# Fitting a Two-Helix Minibinder to a PSMD12/CSN4-like Domain

A helical protein surface that mixes nonpolar side chains with amides and charges poses a chemical problem: a partner must cover the oily parts without stranding polar groups away from water. The target here, a eumetazoan PSMD12/CSN4-like N-terminal domain-containing protein, presents such a surface to a 68-residue minibinder.

Target sequence: MSLAMADSGDGKIVKMEVDYSPVVDQRLPESRKMAEEGKLQEAIDNLLSLEKQTRTASDMVSTSRILVGIVQICFEAKDWDALNENIIIMTKRRSQLKQAVAKMVQQCCEYGKKVRNLTVSKR

Starting binder: NNPFSPGGIARAERRMRAGQREMARIFKRILREMIRDAKAVLGTPEEAADLRRYQRLLRLMNRLFPGE

Predicted structure:
Amino acid sequence: MSLAMADSGDGKIVKMEVDYSPVVDQRLPESRKMAEEGKLQEAIDNLLSLEKQTRTASDMVSTSRILVGIVQICFEAKDWDALNENIIIMTKRRSQLKQAVAKMVQQCCEYGKKVRNLTVSKR
Amino acid sequence: NNPFSPGGIARAERRMRAGQREMARIFKRILREMIRDAKAVLGTPEEAADLRRYQRLLRLMNRLFPGE
């Protein structure tokens, strides 16, 4: 279920606890398909727009999934410039969630293992 | 300029390795900052566990990308 600011303006803005999981479940495969079709930047922008919502709502789990998803599609496209630029952008965002960044870095360490394993163990 | 020639393939491989080294530098910098911040805080057991996790990740990155 996708939710946003629920109160319609009696002069008080109330943030609801929002579960972005269903929105992220839909957006990640959608963006991956876009990237596979050669539309990497559009896929990144699609995920970054959702990341703003999940970060603003302090949804650490959903934000983590999105940051990981962005690095995944960049890695699979082998677009290192896009990967590095977006890592910097995402980590420097105001109020970025430290646990989400930690999950993203952990995933990139797994990609580092894959690259090293292919280079060392298979010829 | 044929990108599939031996010279084109070699140039593409150099760009790929350079990008991976840059990624490693960025992640190590982020991890060092997270470790520094975690050490500056008298924290909960959860925060201490996070510090240990960041330290393990930094050691892994140092092993995978030495000199970066």
């Amino acid at each position: 279920m996708s939710l946003a600011m629920a109160d319609s303006g009696d002069g008080k803005i109330v943030k609801m606890e929002v579960d972005y999981s269903p929105v992220v479940d839909q957006r990640l495969p959608e963006s991956r398909k876009m990237a596979e079709e050669g539309k990497l930047q559009e896929a990144i922008d699609n995920l970054l727009s959702l990341e703003k919502q999940t970060r603003t709502a302090s949804d650490m789990v959903s934000t983590s999934r999105i940051l990981v998803g962005i690095v995944q599609i960049c890695f699979e496209a082998k677009d290192w410039d896009a990967l590095n630029e977006n890592i910097i952008i995402m980590t420097k965002r105001r109020s970025q969630l430290k646990q989400a960044v930690a999950k993203m870095v952990q995933q990139c360490c797994e990609y580092g293992k894959k690259v090293r394993n292919l280079t060392v163990s298979k010829r | 300029n044929n990108p599939f020639s031996p010279g084109g393939i070699a140039r593409a491989e150099r760009r790929m390795r350079a990008g991976q080294r840059e990624m490693a530098r960025i992640f190590k910098r982020i991890l060092r900052e997270m470790i520094r911040d975690a050490k500056a805080v008298l924290g909960t057991p959860e925060e201490a566990a996070d510090l240990r996790r960041y330290q393990r990740l930094l050691r892994l990155m140092n092993r995978l990308f030495p000199g970066e």

Nothing here is measured in a laboratory; structures and outcomes alike are computed predictions. Every substitution is in the binder, and each mutant is made from and compared with the incumbent, the best design so far.

## 1. Leu31Glu

Leu31Glu comes out far behind the starting design in the prediction. Leu31, in binder helix 1, rests against the target's Val105, whereas the mutant cannot be placed reliably. A carboxylate probably loses water beside this valine and gains no partner in return.

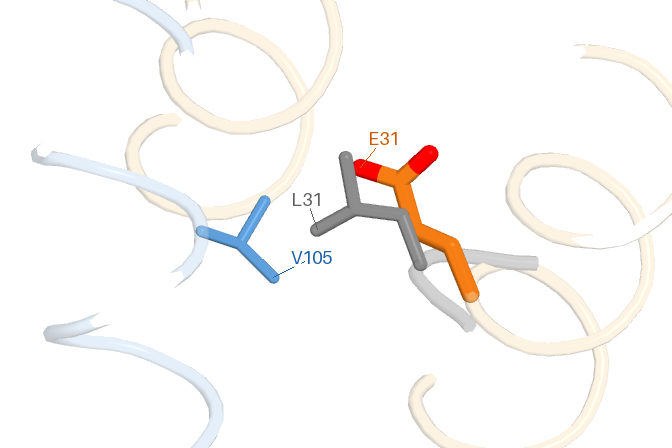
Leu31Glu overlaid on the earlier pose near target Val105, with the old side chain gray, the new one orange and the target blue. These views use one predicted model apiece and draw its polar contacts as dashes; the description keeps to bonds found in a majority of the models.

## 2. Ile26Leu

With Ile26Leu, the design falls behind in the prediction. Ile26 in helix 1 touches target Asn84 and Ile88; leucine keeps both and adds Ile87. The contacts do not explain the loss, though the different branching of the two isomers may matter.

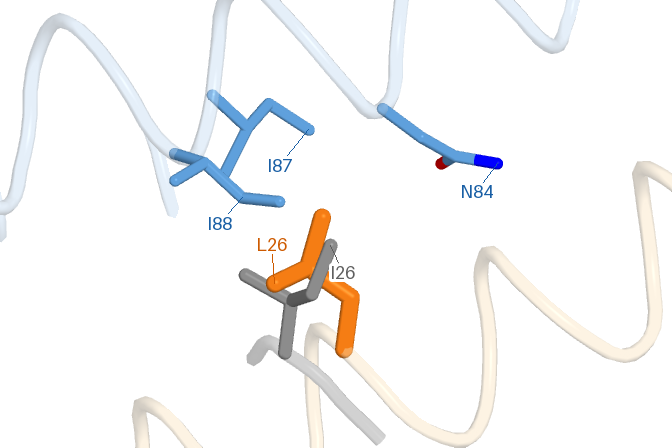
Ile26Leu with target Asn84, Ile87 and Ile88.

## 3. Met23Thr

The prediction puts Met23Thr behind the incumbent. Met23 extends from helix 1 to target Trp80 and Leu83, and with threonine the binder's placement becomes uncertain. A short, polar side chain probably cannot reach across to these nonpolar partners.

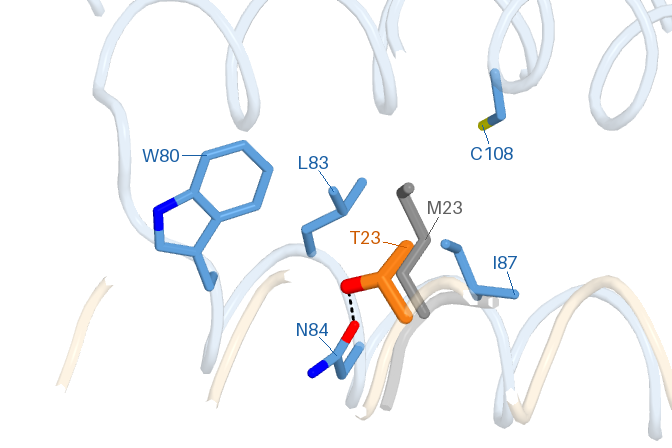
Met23Thr with target Trp80, Leu83, Asn84, Ile87 and Cys108.

## 4. Ile30Val

Ile30Val comes out about level in the prediction and is not adopted. Either side chain at this helix 1 position lies against target Thr91. Valine keeps the β-branched shape with one carbon fewer, which suggests that the extra carbon contributes little.

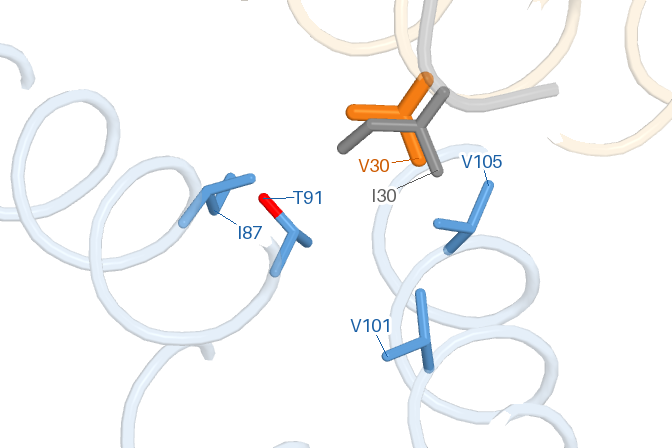
Ile30Val with target Ile87, Thr91, Val101 and Val105.

## 5. Ile30Phe and Leu64Val

Together, Ile30Phe and Leu64Val finish behind in the prediction. In the incumbent, Ile30 meets target Thr91, while Leu64 in helix 2 lies against target Lys113 and Arg116, with a backbone hydrogen bond to the latter. The mutant has no dependable modelled arrangement. Phenylalanine may crowd its site or valine may fall short, but the effects cannot be separated.

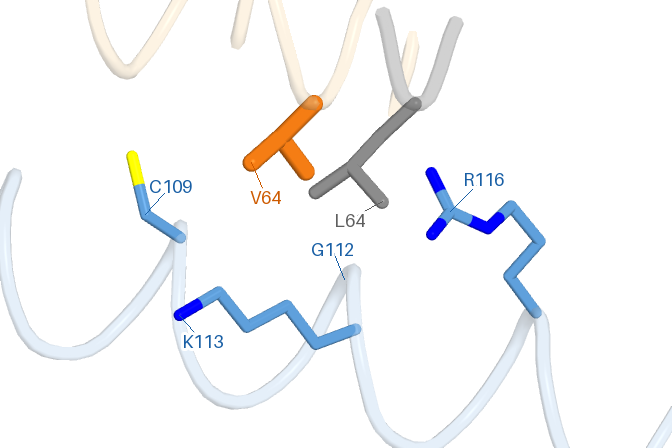
Leu64Val with target Cys109, Gly112, Lys113 and Arg116.

## 6. Glu22Tyr

Glu22Tyr lands far behind in the prediction. Glu22 in helix 1 lies against target Asn84, and the tyrosine mutant finds no convincing position on the target. A bulky ring may fit poorly beside this amide, or the lost charge may matter.

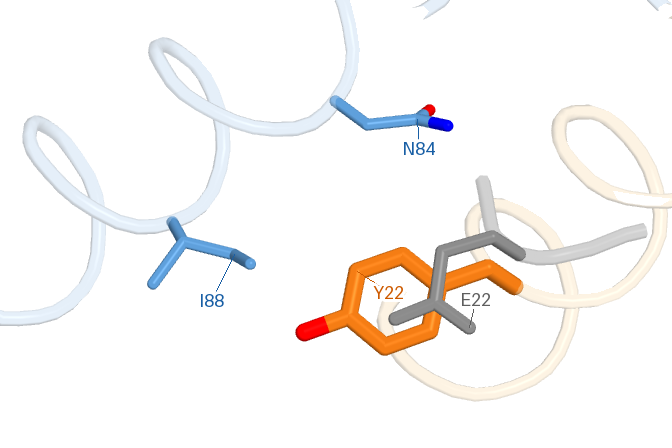
Glu22Tyr with target Asn84 and Ile88.

## 7. Asp50Arg

The charge reversal Asp50Arg comes out behind in the prediction. Asp50 in helix 2 hydrogen-bonds to target Gln99, whereas arginine makes no lasting contact. Replacing a short acceptor with a long donor probably spoils the geometry of that bond.

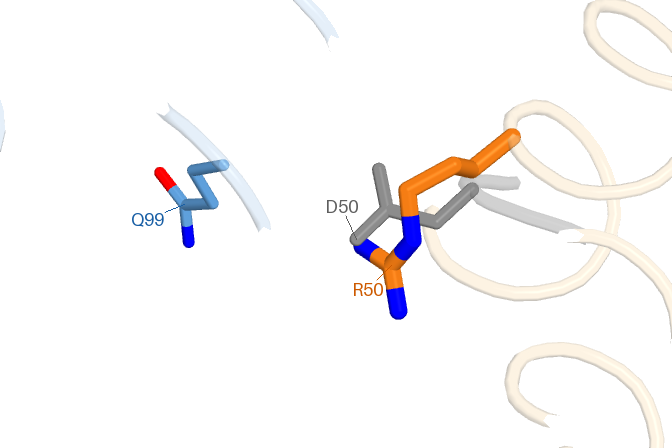
Asp50Arg with target Gln99.

## 8. Ile26Arg

Ile26Arg leaves the design far behind in the prediction. Where isoleucine sits against target Asn84 and Ile88, arginine yields no trustworthy model of the complex. Its length and charge probably both conflict with close packing against the target's isoleucine.

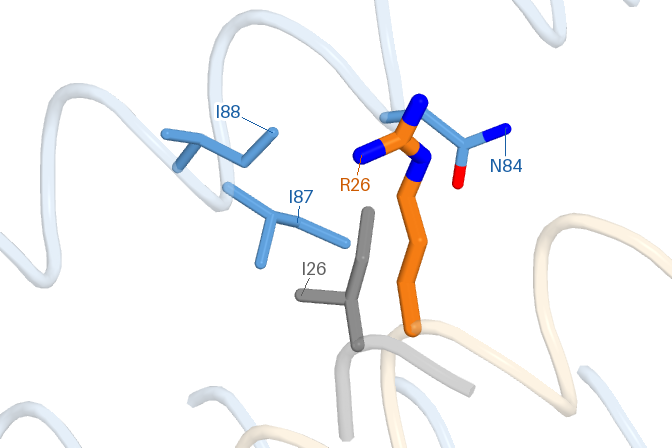
Ile26Arg with target Asn84, Ile87 and Ile88.

## 9. Gln20Trp

In the prediction, Gln20Trp ranks behind the incumbent. Gln20 in helix 1 touches target Trp80 and Val115. Tryptophan keeps Val115 and exchanges Trp80 for Phe75, Leu83, Cys108 and Tyr111.

Binder residues 16, 23 and 27 also gain contacts, but Glu22 and Ile26 lose target Asn84, and Met23 loses target Leu83. The large ring seems to win its new partners by disturbing its neighbours.

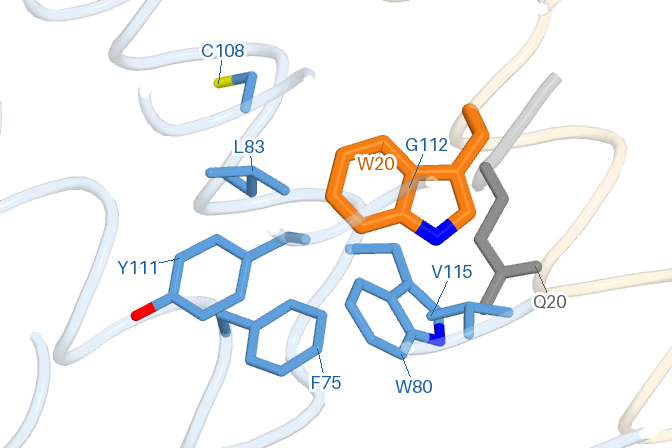
Gln20Trp with target residues including Phe75, Trp80, Leu83, Cys108, Tyr111 and Val115.

## 10. Leu57Met

Leu57Met comes out far ahead in the prediction and becomes the incumbent. Leu57 in helix 2 touches only target Gln106, while methionine also reaches Val105 and Cys109. Its flexible, unbranched chain probably settles onto nonpolar surface that the forked leucine leaves uncovered.

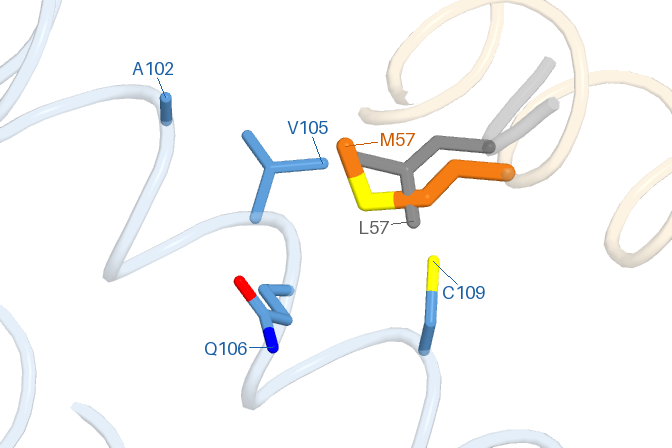
Leu57Met with target Ala102, Val105, Gln106 and Cys109.

## 11. Ile26Gly

Ile26Gly falls far behind the Met57 incumbent in the prediction. Glycine removes the side chain that meets target Asn84 and Ile88, and the binder's position becomes doubtful. Lost packing and a floppier helix are both plausible causes. Taken with leucine and arginine, this suggests a site suited to isoleucine's particular shape.

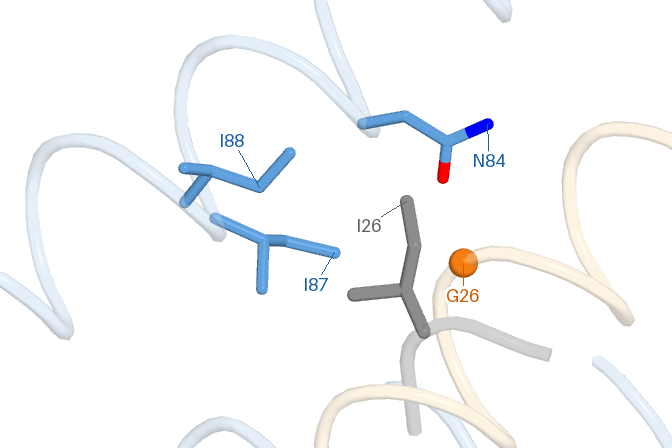
Ile26Gly with target Asn84, Ile87 and Ile88.

## 12. Leu64Asn and Pro66Tyr

Combining Leu64Asn with Pro66Tyr puts the mutant far behind in the prediction. Asn64 retains target Gly112 and Lys113 and hydrogen-bonds to the backbone of Cys109, but gives up both the packing and the hydrogen bond with Arg116. Loop position 66 has no persistent target contact before or after.

Binder Met23 and Phe27 gain contacts, while Met34, Met57 and Leu60 lose target Ala102, Cys109 and Lys113, respectively. Helix 2 may be seated less well, though neither substitution is tested alone.

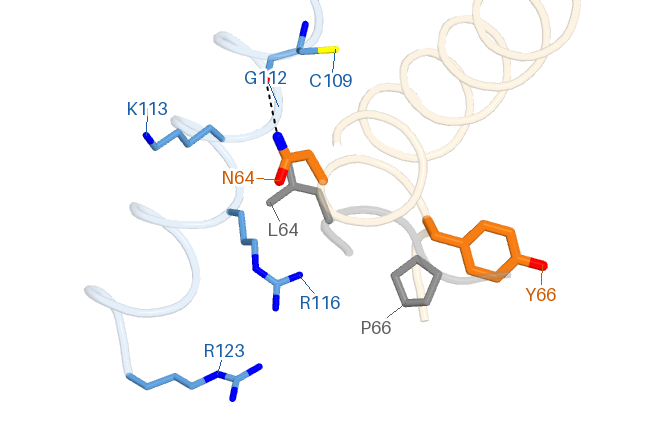
Leu64Asn and Pro66Tyr with target Cys109, Gly112, Lys113, Arg116 and Arg123.

## 13. Leu60Phe

The prediction places Leu60Phe far behind. Leu60 in helix 2 leans on target Lys113, and phenylalanine touches both Lys113 and Cys109. These contacts do not account for so large a drop, although the ring might crowd binder Met57, which also meets that cysteine.

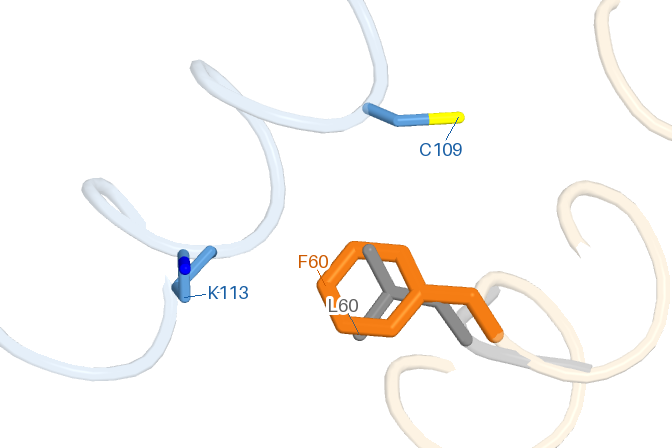
Leu60Phe with target Cys109 and Lys113.

## 14. Gln20His

Gln20His ends up behind in the prediction. Histidine touches the same target residues as glutamine, Trp80 and Val115, so the contacts offer no explanation. Alongside the tryptophan result, it hints that rigid rings fit this position poorly.

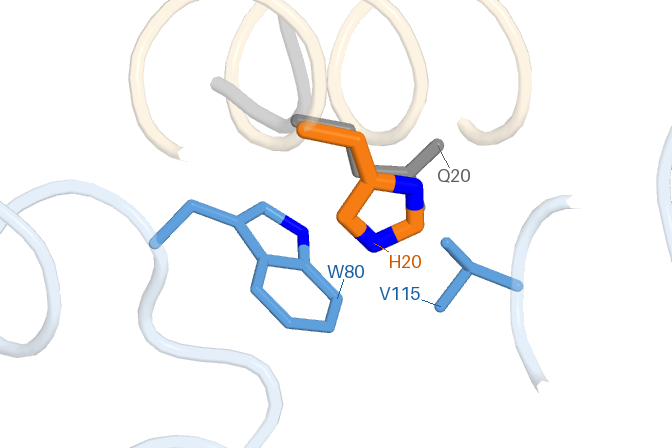
Gln20His with target Trp80 and Val115.

## 15. Gln20Ile and Phe27Gln

Gln20Ile with Phe27Gln comes out ahead in the prediction, and both are carried forward. Ile20 keeps target Trp80 and Val115 and adds Leu118 and Thr119. Further along helix 1, Gln27 keeps target Cys108 but loses phenylalanine's contact with Ile87. Binder Met16 and Arg17 now reach target Leu118, and Arg17 also meets Thr119.

Broader nonpolar packing around position 20 may outweigh a loss at 27, but neither substitution can be credited alone.

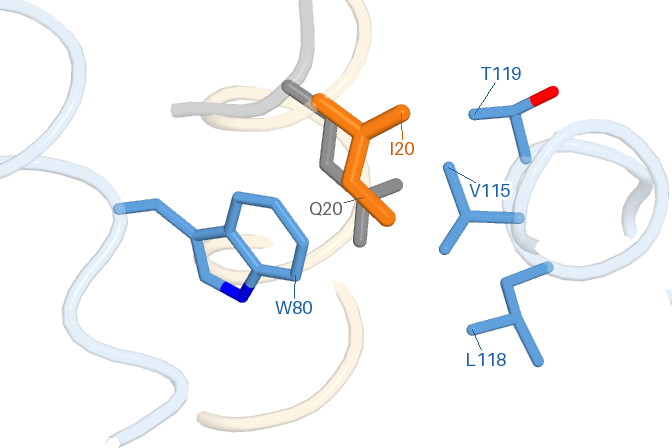
Gln20Ile with target Trp80, Val115, Leu118 and Thr119.

## 16. Glu22Asn and Ile30Met

The pair Glu22Asn and Ile30Met finishes far behind in the prediction. Asn22 only grazes target Asn84, against which glutamate rests, and Met30 keeps target Thr91 while trading Val105 for Ile87.

Binder Gln27 gains a hydrogen bond to the backbone of target Cys108, but those from Met23 to target Asn84 and from Arg53 to target Gln99 disappear, as does Leu64's contact with target Gly112. Such scattered changes suggest a shifted binder, for which either substitution could be responsible.

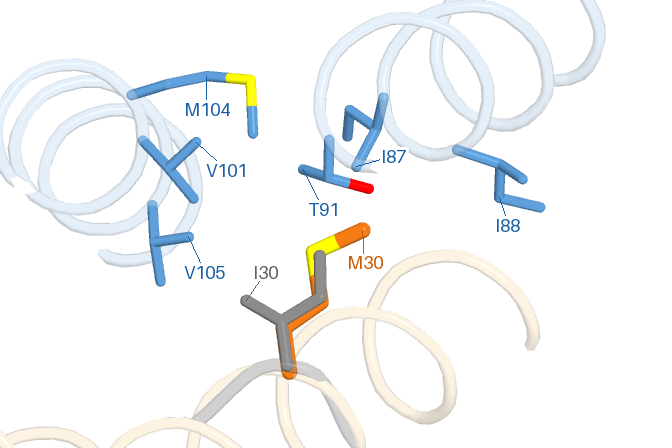
Ile30Met with target residues including Ile87, Thr91 and Val105.

## 17. Ile20Gln and Gln27Lys

With Ile20Gln and Gln27Lys, the design drops far behind in the prediction. The incumbent's Ile20 covers target Trp80, Val115, Leu118 and Thr119, and its Gln27 meets target Cys108; the mutant's placement is unresolved. Losing nonpolar surface at one site and burying a charge at the other could each contribute.

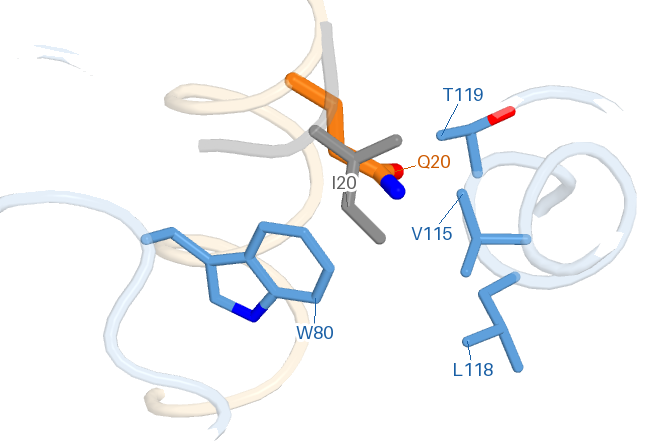
Ile20Gln overlaid on the earlier pose, with target Trp80, Val115, Leu118 and Thr119.

## 18. Gln27Ile

Gln27Ile moves ahead in the prediction and becomes the incumbent. Isoleucine keeps glutamine's contact with target Cys108 and adds Val105, and a hydrocarbon probably suits these nonpolar neighbours better than an amide.

Elsewhere, binder Glu13 gains a salt bridge with target Lys122, Met16 switches from target Leu118 to Val115, and Arg17 releases target Leu118 and Thr119. These adjustments may share in the effect.

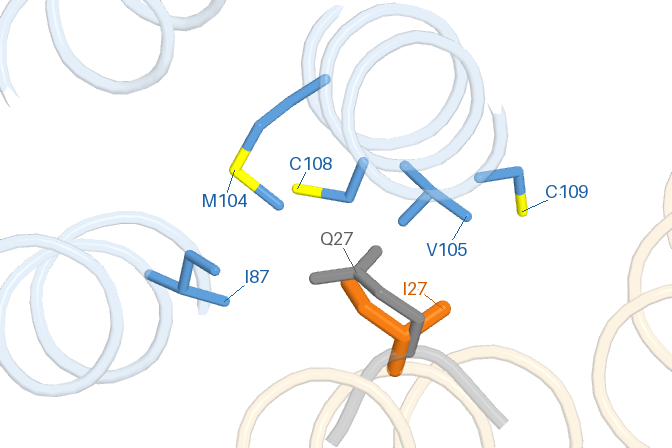
Gln27Ile with target Ile87, Met104, Val105, Cys108 and Cys109.

## 19. Met16Glu

Met16Glu roughly ties in the prediction, so the incumbent stays. Met16 in helix 1 touches target Trp80 and Val115; glutamate keeps only Trp80, and binder Glu13 loses its salt bridge with target Lys122. Neither lost interaction appears essential.

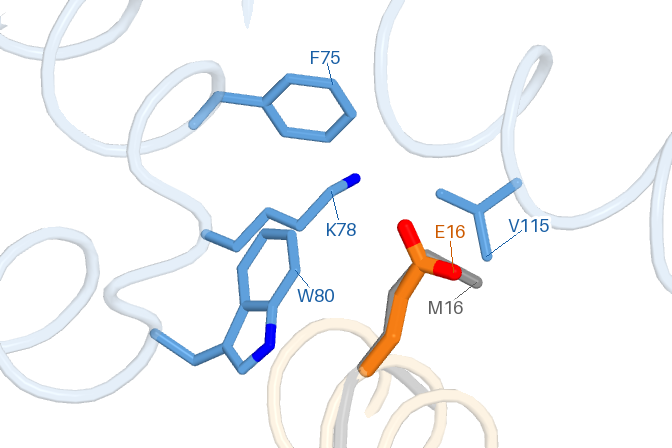
Met16Glu with target Phe75, Lys78, Trp80 and Val115.

## The resulting design

The best design carries Gln20Ile, Phe27Ile and Leu57Met. It comes out far ahead of the start in the prediction, with a confidently modelled interface.

Final binder: NNPFSPGGIARAERRMRAGIREMARIIKRILREMIRDAKAVLGTPEEAADLRRYQRMLRLMNRLFPGE

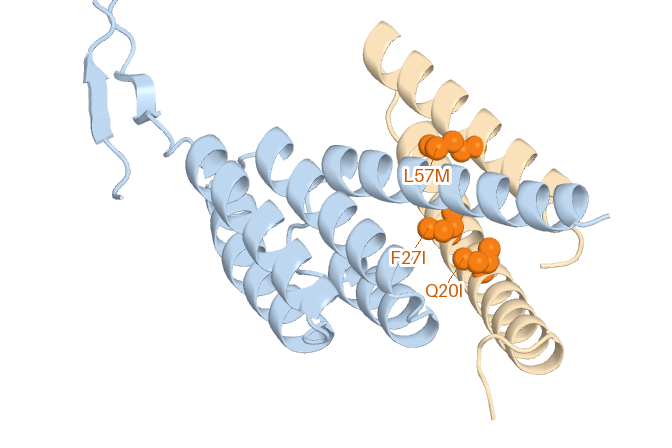
The whole final complex, with the target pale blue, the binder pale orange and the side chains that differ from the start as orange spheres.

## What this target wants from a binder

The predictions favor aliphatic side chains of well-matched shape along helix 1. Binder Ile20 meets target Phe75, Trp80 and Val115; Met23 reaches target Leu83 and Cys108; Ile26 covers target Asn84 and Ile88; and Ile27 and Leu31 share target Val105. On helix 2, they favor a flexible methionine at 57, spanning target Val105, Gln106 and Cys109, and leucine at 60.

Among polar residues, they favor Asp50 as a short hydrogen-bond acceptor for target Gln99, and Glu22 beside target Asn84. Keeping Leu64 against target Arg116 also looks prudent, though that evidence comes only from double mutants. Position 30 tolerates valine, and position 16 tolerates glutamate.

The predictions disfavor glutamate at 31, arginine at 26, shortened side chains at 23 and 26, and aromatic rings at 20, 22 and 60. Touching more of the target is not enough: predicted binding appears to improve when a side chain covers nonpolar surface while leaving the central packing around it in place.